The target was uridylate kinase, with the sequence: MKIDVVIKVGGSLGTWKGIGKLLDSIERWKGSTNVLVVPGGGVFADLVRAEYRRSRLSERAAHRMAVLAMDQYGLQLCDLASRAEPASSLNQVMQVIRGGRLPVYLPSRSLARRDPFKPSWEVTSDSIAAYIAGLVKADALLLLKSVDGIFARDPKIDPSAPLLPSVARSHLSRYSGVDREFGRWLNGIDCCWIINGTRQARVKEWLESGKTVGTCVVMRGVRQNKQD

The starting nanobody, numbered sequentially rather than by an antibody scheme, was: DVQLQASGGGSVQAGGSLRLSCVASQNIFSTHAVGWYRQVPGSQRERVALIVNDNLEYAGSVEGRFTISRDNAKNSIYLQMNNLKPEDSAVYYCRAFGLPLYWGQGTQVTVSS

This is the structural model for those sequences.
Amino acid sequence: MKIDVVIKVGGSLGTWKGIGKLLDSIERWKGSTNVLVVPGGGVFADLVRAEYRRSRLSERAAHRMAVLAMDQYGLQLCDLASRAEPASSLNQVMQVIRGGRLPVYLPSRSLARRDPFKPSWEVTSDSIAAYIAGLVKADALLLLKSVDGIFARDPKIDPSAPLLPSVARSHLSRYSGVDREFGRWLNGIDCCWIINGTRQARVKEWLESGKTVGTCVVMRGVRQNKQD
Amino acid sequence: DVQLQASGGGSVQAGGSLRLSCVASQNIFSTHAVGWYRQVPGSQRERVALIVNDNLEYAGSVEGRFTISRDNAKNSIYLQMNNLKPEDSAVYYCRAFGLPLYWGQGTQVTVSS
Repeated sequence: MKIDVVIKVGGSLGTWKGIGKLLDSIERWKGSTNVLVVPGGGVFADLVRAEYRRSRLSERAAHRMAVLAMDQYGLQLCDLASRAEPASSLNQVMQVIRGGRLPVYLPSRSLARRDPFKPSWEVTSDSIAAYIAGLVKADALLLLKSVDGIFARDPKIDPSAPLLPSVARSHLSRYSGVDREFGRWLNGIDCCWIINGTRQARVKEWLESGKTVGTCVVMRGVRQNKQD
Repeated sequence: DVQLQASGGGSVQAGGSLRLSCVASQNIFSTHAVGWYRQVPGSQRERVALIVNDNLEYAGSVEGRFTISRDNAKNSIYLQMNNLKPEDSAVYYCRAFGLPLYWGQGTQVTVSS
């Protein structure tokens, strides 16, 4: 049994009233395809960031707390959806799938044993989701955000900034839509999109055809040199 | 269900050319990310060439020698392989992304010295 698609649910979707229905719809739309949900950090990670600044936490402590925040957000998502279940290991993921439910990965246990990340704020749940997609050898990675994709400039600062329909993997660090390290973790991922998860029709369209309104990450073959 | 049928494999001497074809049973190549992969016995499938959102991507080992193309009217994708080398010998697979994920049956390419 193989995970075909990893869907990362961005933290900002946790306050959107439609998130439970979206997750249940993904469970129906996926059919026989194996999907794994990876949660962002949600409001829980926002608190870690605030506490990091206020209490002057070490980066190691803040990173470990941010990973635990992903677990908390994942549990919230499972409570808001009727067909989602938490899973802390690949064995549990497979058990959830065999039970006909949508697995939501809780990463803290596996990362406590083996954490490939250097603790820094340049690594967020986007990079962790890409790492997990690589671990499970998923073919595709979908990032669900509360904005339409990656923009030429931060749309909160410049609402007129255009949506970029594609971005080269090597250029991802130039934009504010994903973390600085995200592109480095995409080895082995053949299809990666960033789309607005509050637009349920776009999520459905992507699941059915691999294309919708959003940002497509353009991968460069087997080259590993980032000076391109 | 969508079926992908890859063809055009065969034996060729080093320096030769082959053209692989993949036809889909439904019109999916215009709407899906598509590509060619190859597998040598004892290894994992490796990516050879992709069309993703109209951008062409190639493995470094084949860049400049292989060309992927798409003909939406014929529901087909192609891999033109020029200046073939013995290390290009493999089973070649075509693929389209989307749910469900589509894989074609493989076609054998053998390049002799």

All structures and binding outcomes here were predicted, and none was measured.

The first step put glycine in place of the binder's Asn55 (CDR2) and tyrosine in place of Arg95 (CDR3), and the modelled interaction weakened. Asn55 had rested against target Val218, while Arg95 had formed salt bridges with target Asp139 and Asp190. Tyrosine cannot supply that positive charge, a plausible cost, but the variant had no reliable placement from which to read new contacts.

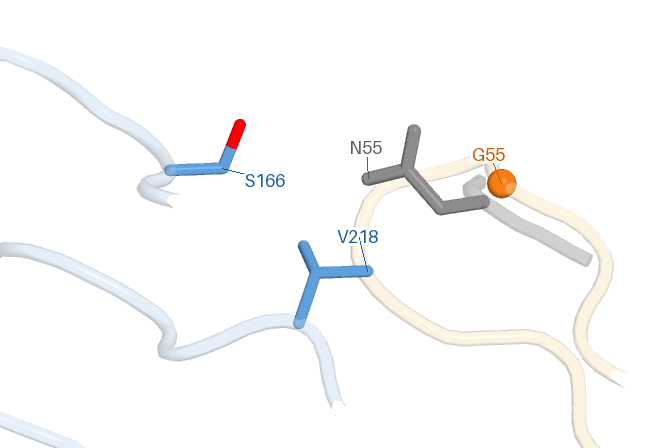
Glycine in place of binder Asn55 near target Ser166 and Val218, with the old side chain gray, the new residue orange and target residues blue. In every panel, a dashed line is a polar contact in that particular model; only those that persist from model to model count as bonds in the text.

Glutamine in place of both Asn53 (CDR2) and Gly98 (CDR3) also gave a weaker modelled interaction than the start. Asn53 had touched target Cys216 and hydrogen-bonded to the Pro165 backbone, and Gly98 had grazed target Leu207, Ser209 and Gly210. The longer side chains may have crowded these sites, although their positions were uncertain.

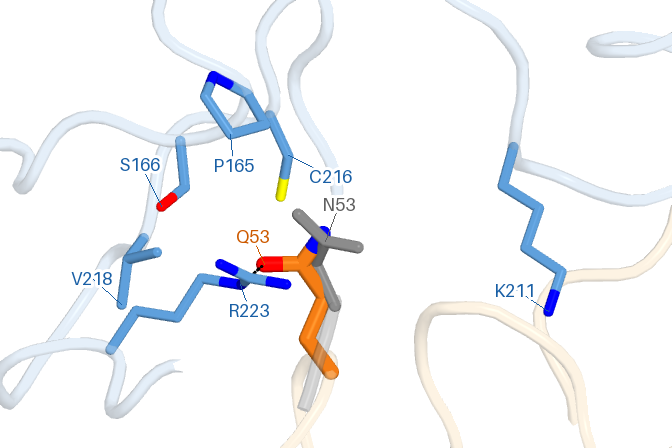
Glutamine in place of binder Asn53, near target Pro165 and Cys216.

The third step paired tyrosine in place of Arg95 with methionine in place of Leu99, both in CDR3, and weakened the modelled interaction. Leu99 had lain against target Lys30, Thr33 and Leu207. No dependable pose emerged, and suspicion again fell on the lost arginine charge, though that substitution was never tested alone.

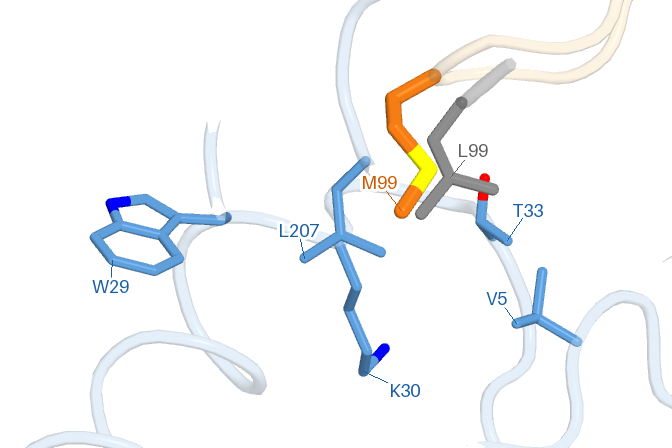
Methionine in place of binder Leu99, near target Lys30, Thr33 and Leu207.

With glycine in place of Thr31 (CDR1) and aspartate in place of Tyr58 (CDR2), the modelled interaction became weaker. Thr31 had only brushed target Ser209 and Lys211, and Tyr58 had no consistent partner, so the contacts did not explain the result.

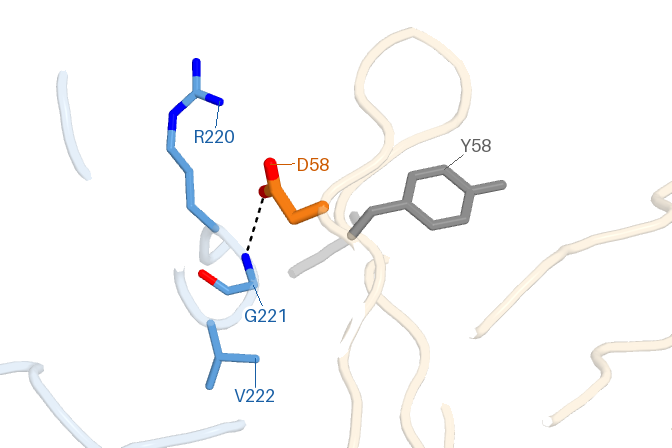
Aspartate in place of binder Tyr58, with target Arg220, Gly221 and Val222.

Leucine in place of Glu57 (CDR2) weakened the modelled interaction, leaving the starting design as the running best. Glu57 had lain against target Val218 and Met219 and hydrogen-bonded to the Met219 backbone. The variant could not be placed reliably, but a leucine side chain cannot form hydrogen bonds, suggesting that nonpolar contact was insufficient here.

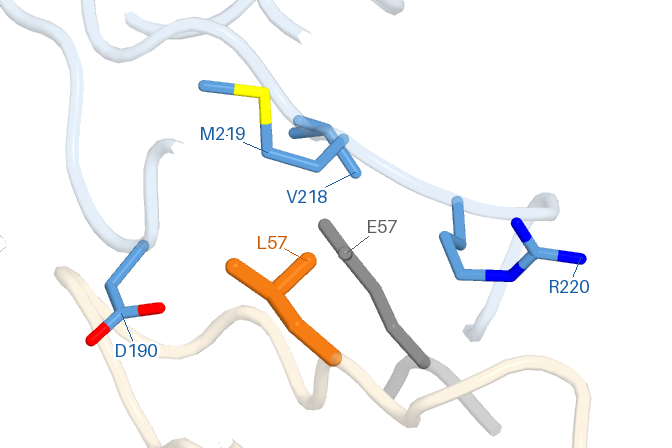
Leucine in place of binder Glu57, near target Val218 and Met219.

The sixth step introduced arginine in place of Leu99 and valine in place of Leu101, both in CDR3. The modelled interaction grew stronger, and both were carried forward. Arg99 kept the main-chain hydrogen bond to target Leu207, adding a salt bridge with Glu208 and a hydrogen bond to the Trp29 backbone. Val101 gave up leucine's contact with target Asp4. The reach and charge of arginine probably outweighed that loss and its own proximity to target Lys204, although the substitutions were not separated.

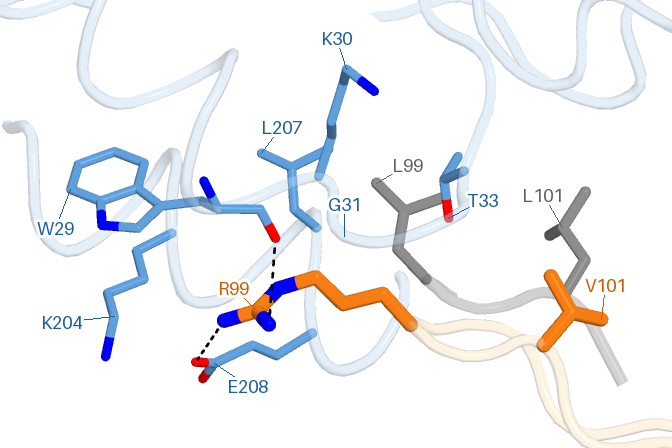
Arginine in place of binder Leu99 and valine in place of Leu101, with target Trp29, Lys204, Leu207 and Glu208.

Glycine in place of both His32 (CDR1) and Pro100 (CDR3) made the modelled interaction weaker than in the new running best. His32 had hydrogen-bonded to the backbone of target Glu208 and leaned on Ser209, while Pro100 had skimmed target Ser32. Removing both rings may have left the loops loose and poorly supported, but no clear pose was available to confirm this.

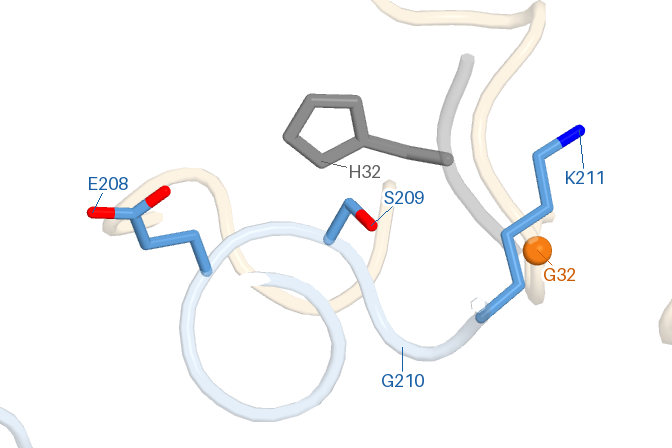
Glycine in place of binder His32, near target Glu208 and Ser209.

Next came serine in place of Gly98 and phenylalanine in place of Val101, and the modelled interaction became much weaker. Gly98 had sat just within reach of target Thr33 and the Leu207 to Ser209 stretch, whereas Val101 had no stable contact. The pose was unresolved. As in the second step, position 98 may have lacked room for a side chain.

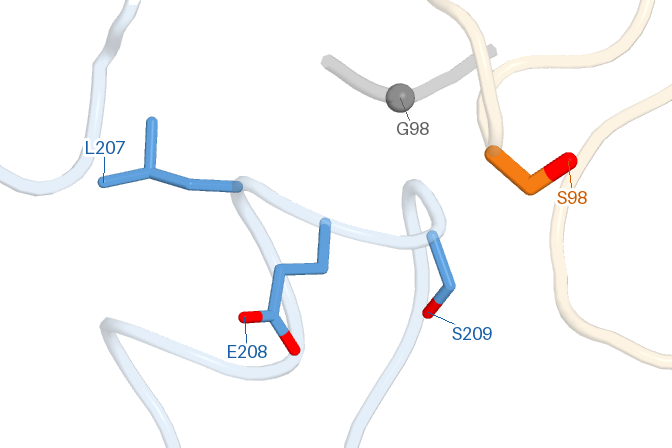
Serine in place of binder Gly98, near target Leu207, Glu208 and Ser209.

The ninth step combined glycine in place of His32 with leucine in place of Ala33, in CDR1. The modelled interaction became much stronger, and the pair entered the running best. The main-chain hydrogen bond to target Ser209 passed from Ala33 to Gly32, and the larger Leu33 settled against target Asp190. Binder Arg47 gained a hydrogen bond to the backbone of target Gly188, and binder Arg95 recovered its salt bridge with Asp190, while CDR2 lost some contact with target Pro165 and Cys216. Glycine's flexibility may have allowed a loop arrangement that leucine could then support.

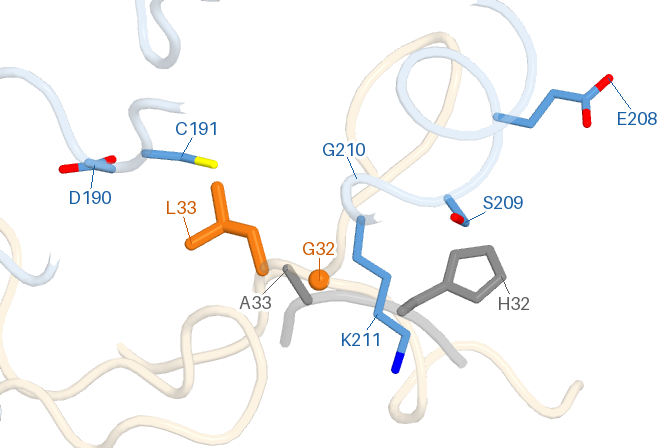
Glycine in place of binder His32 and leucine in place of Ala33, with target Asp190, Cys191 and Ser209.

Lysine in place of Gly32, together with threonine in place of Tyr58, greatly weakened the modelled interaction. Gly32 had bonded to target Ser209 through its backbone, while Tyr58 had scarcely reached target Arg220. Although the new geometry was uncertain, lysine might have disturbed that close approach or been repelled by target Lys211.

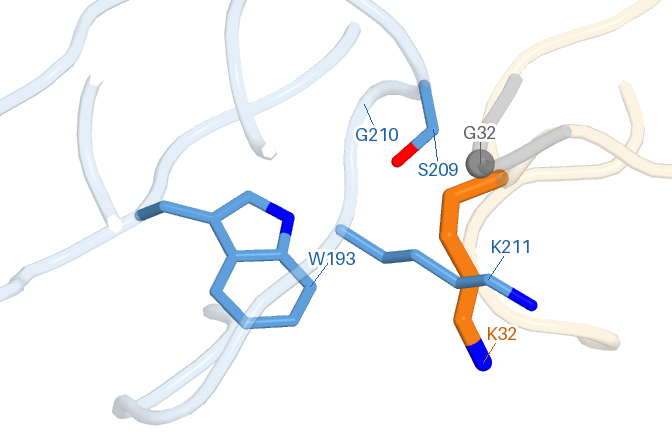
Lysine in place of binder Gly32, near target Ser209 and Lys211.

With arginine in place of Leu33 as the sole substitution, the modelled interaction was far weaker. Leucine had rested on target Asp190, and arginine yielded no trustworthy pose despite offering the opposite charge. The site seemed to suit a shorter, nonpolar side chain, perhaps because binder Arg47 and Arg95 already supplied positive charge nearby.

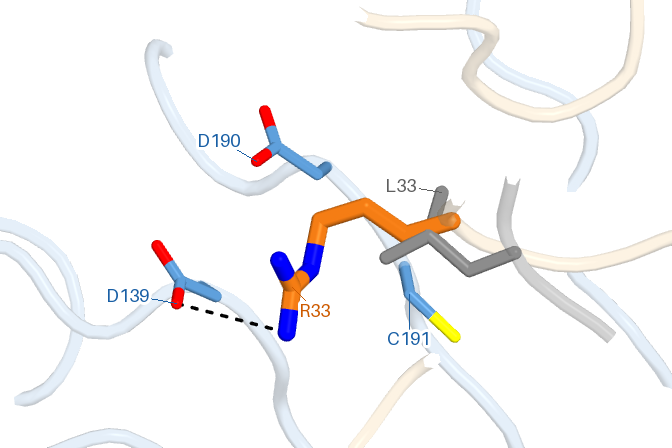
Arginine in place of binder Leu33, near target Asp139, Asp190 and Cys191.

The twelfth step put phenylalanine in place of Asn53 and histidine in place of Glu57, and a much weaker modelled interaction followed. Asn53 had fitted against target Trp193 and Cys216, while Glu57 had hydrogen-bonded to the target's Met219 backbone and touched Arg220. Added bulk at 53 or loss of the carboxylate at 57 could have been responsible, but the variant found no convincing placement.

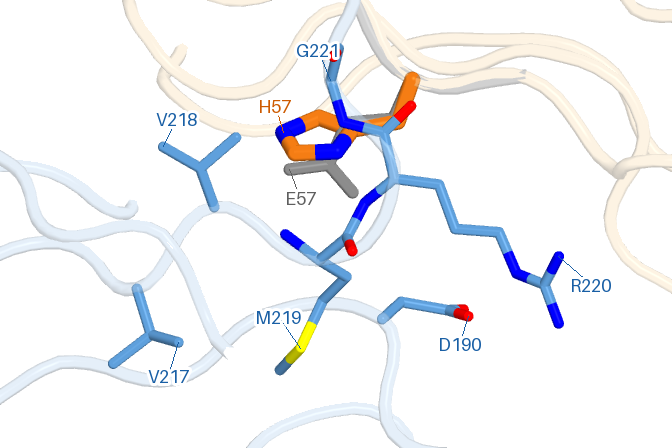
Histidine in place of binder Glu57, near target Met219 and Arg220.

Glycine in place of Pro100, now alone, strengthened the modelled interaction and was retained. Proline had lain against target Ser32, whereas the glycine backbone hydrogen-bonded to target Thr33. Binder Arg99 gained a main-chain bond to target Ser32 while losing packing against Lys30 and Leu207, and binder Leu33 reached target Cys191. Removing proline's constraint probably let CDR3 follow the target more closely. This design differed from the seventh step's variant only by Leu33, indicating that the leucine mattered when both glycines were present.

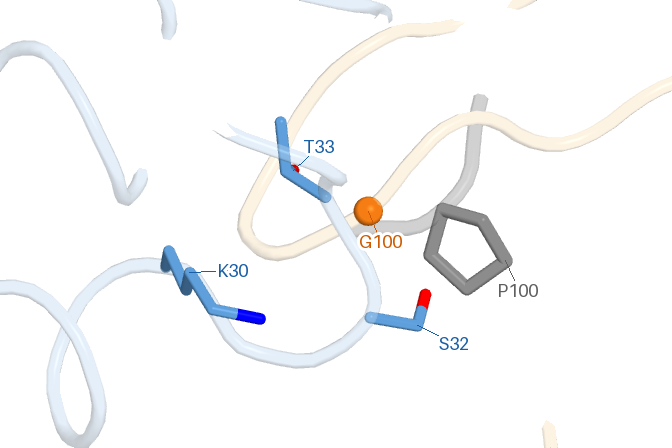
Glycine in place of binder Pro100, near target Lys30, Ser32 and Thr33.

Serine in place of Thr31 and phenylalanine in place of Val101 made the modelled interaction stronger again, and both joined the running best. Ser31 hydrogen-bonded to the backbone of target Ser209, which threonine had simply touched. Val101 had by then come against target Asp4, and the broader phenylalanine ring extended to Asp139 as well. Binder Asp54 and Leu56 also gained main-chain bonds to target Gln224 and Val222, respectively. Neither substitution could be credited alone, but the acceptance of Phe101 pointed to Ser98 as the likelier problem in the eighth step.

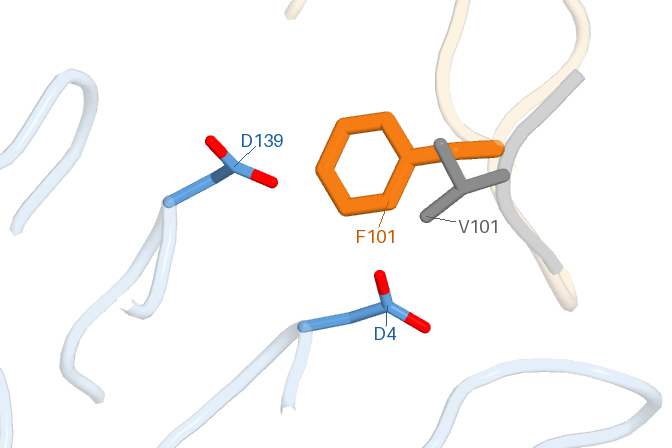
Phenylalanine in place of binder Val101, near target Asp4 and Asp139.

Serine in place of Asn53 left the modelled interaction essentially unchanged and was not adopted. The smaller polar residue kept contact with target Trp193 but lost Cys216, suggesting that the latter contact was dispensable.

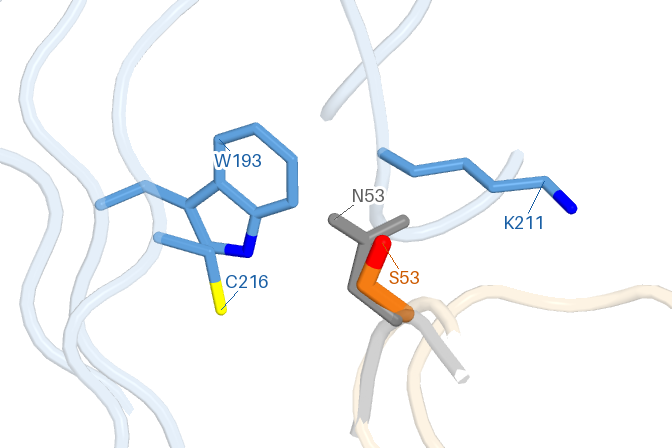
Serine in place of binder Asn53, near target Trp193 and Cys216.

The sixteenth step introduced alanine in place of Val52 (CDR2) and isoleucine in place of Arg99, and the modelled interaction weakened sharply. Val52 had nestled against target Cys191, whereas alanine only grazed Cys216. Ile99 touched target Glu208 and bonded to its backbone, but lacked arginine's hydrogen bonds to target Trp29, Ser32 and Leu207. Binder Ser31 and Asp54 also lost their new bonds. Both reduced packing and the lost polar network plausibly contributed.

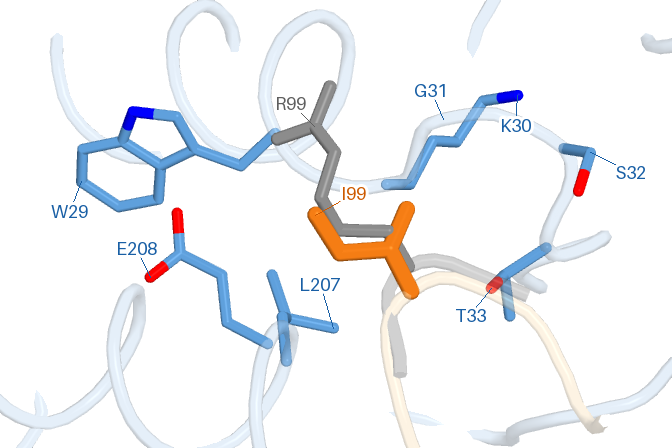
Isoleucine in place of binder Arg99, near target Trp29, Ser32, Leu207 and Glu208.

The best design overall came from the fourteenth step, with a much stronger modelled interaction than the start. It carried Ser31, Gly32, Leu33, Arg99, Gly100 and Phe101: DVQLQASGGGSVQAGGSLRLSCVASQNIFSSGLVGWYRQVPGSQRERVALIVNDNLEYAGSVEGRFTISRDNAKNSIYLQMNNLKPEDSAVYYCRAFGRGFYWGQGTQVTVSS

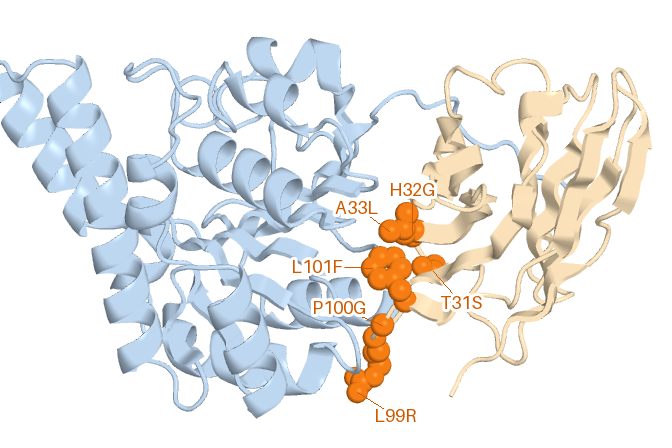
The final complex, with the target pale blue, the binder pale orange and side chains differing from the start as orange spheres.

Taken together, the predictions favored a binder that met the target's acidic loops with positive charge: Arg95 at target Asp139 and Asp190, supported at Asp190 by framework Arg47 and a hydrogen bond from Tyr37. In CDR1 they favored small residues at 31 and 32 against the target's Ser209 backbone, followed by leucine at 33, which joined Val52 against target Cys191. In CDR2 they favored a small polar residue at 53 and glutamate at 57, bonded to the target's Met219 backbone. The preferred CDR3 kept Phe97 against target Trp206 and Leu207, flanked a long, hydrogen-bonding Arg99 with glycines, and placed an aromatic ring at 101. The predictions disfavored arginine at 33 and leucine at 57 directly. Less certainly, because the evidence came from paired substitutions, they argued against a side chain at 98, lysine at 32, bulk at 53, and giving up Val52, Arg95 or Arg99.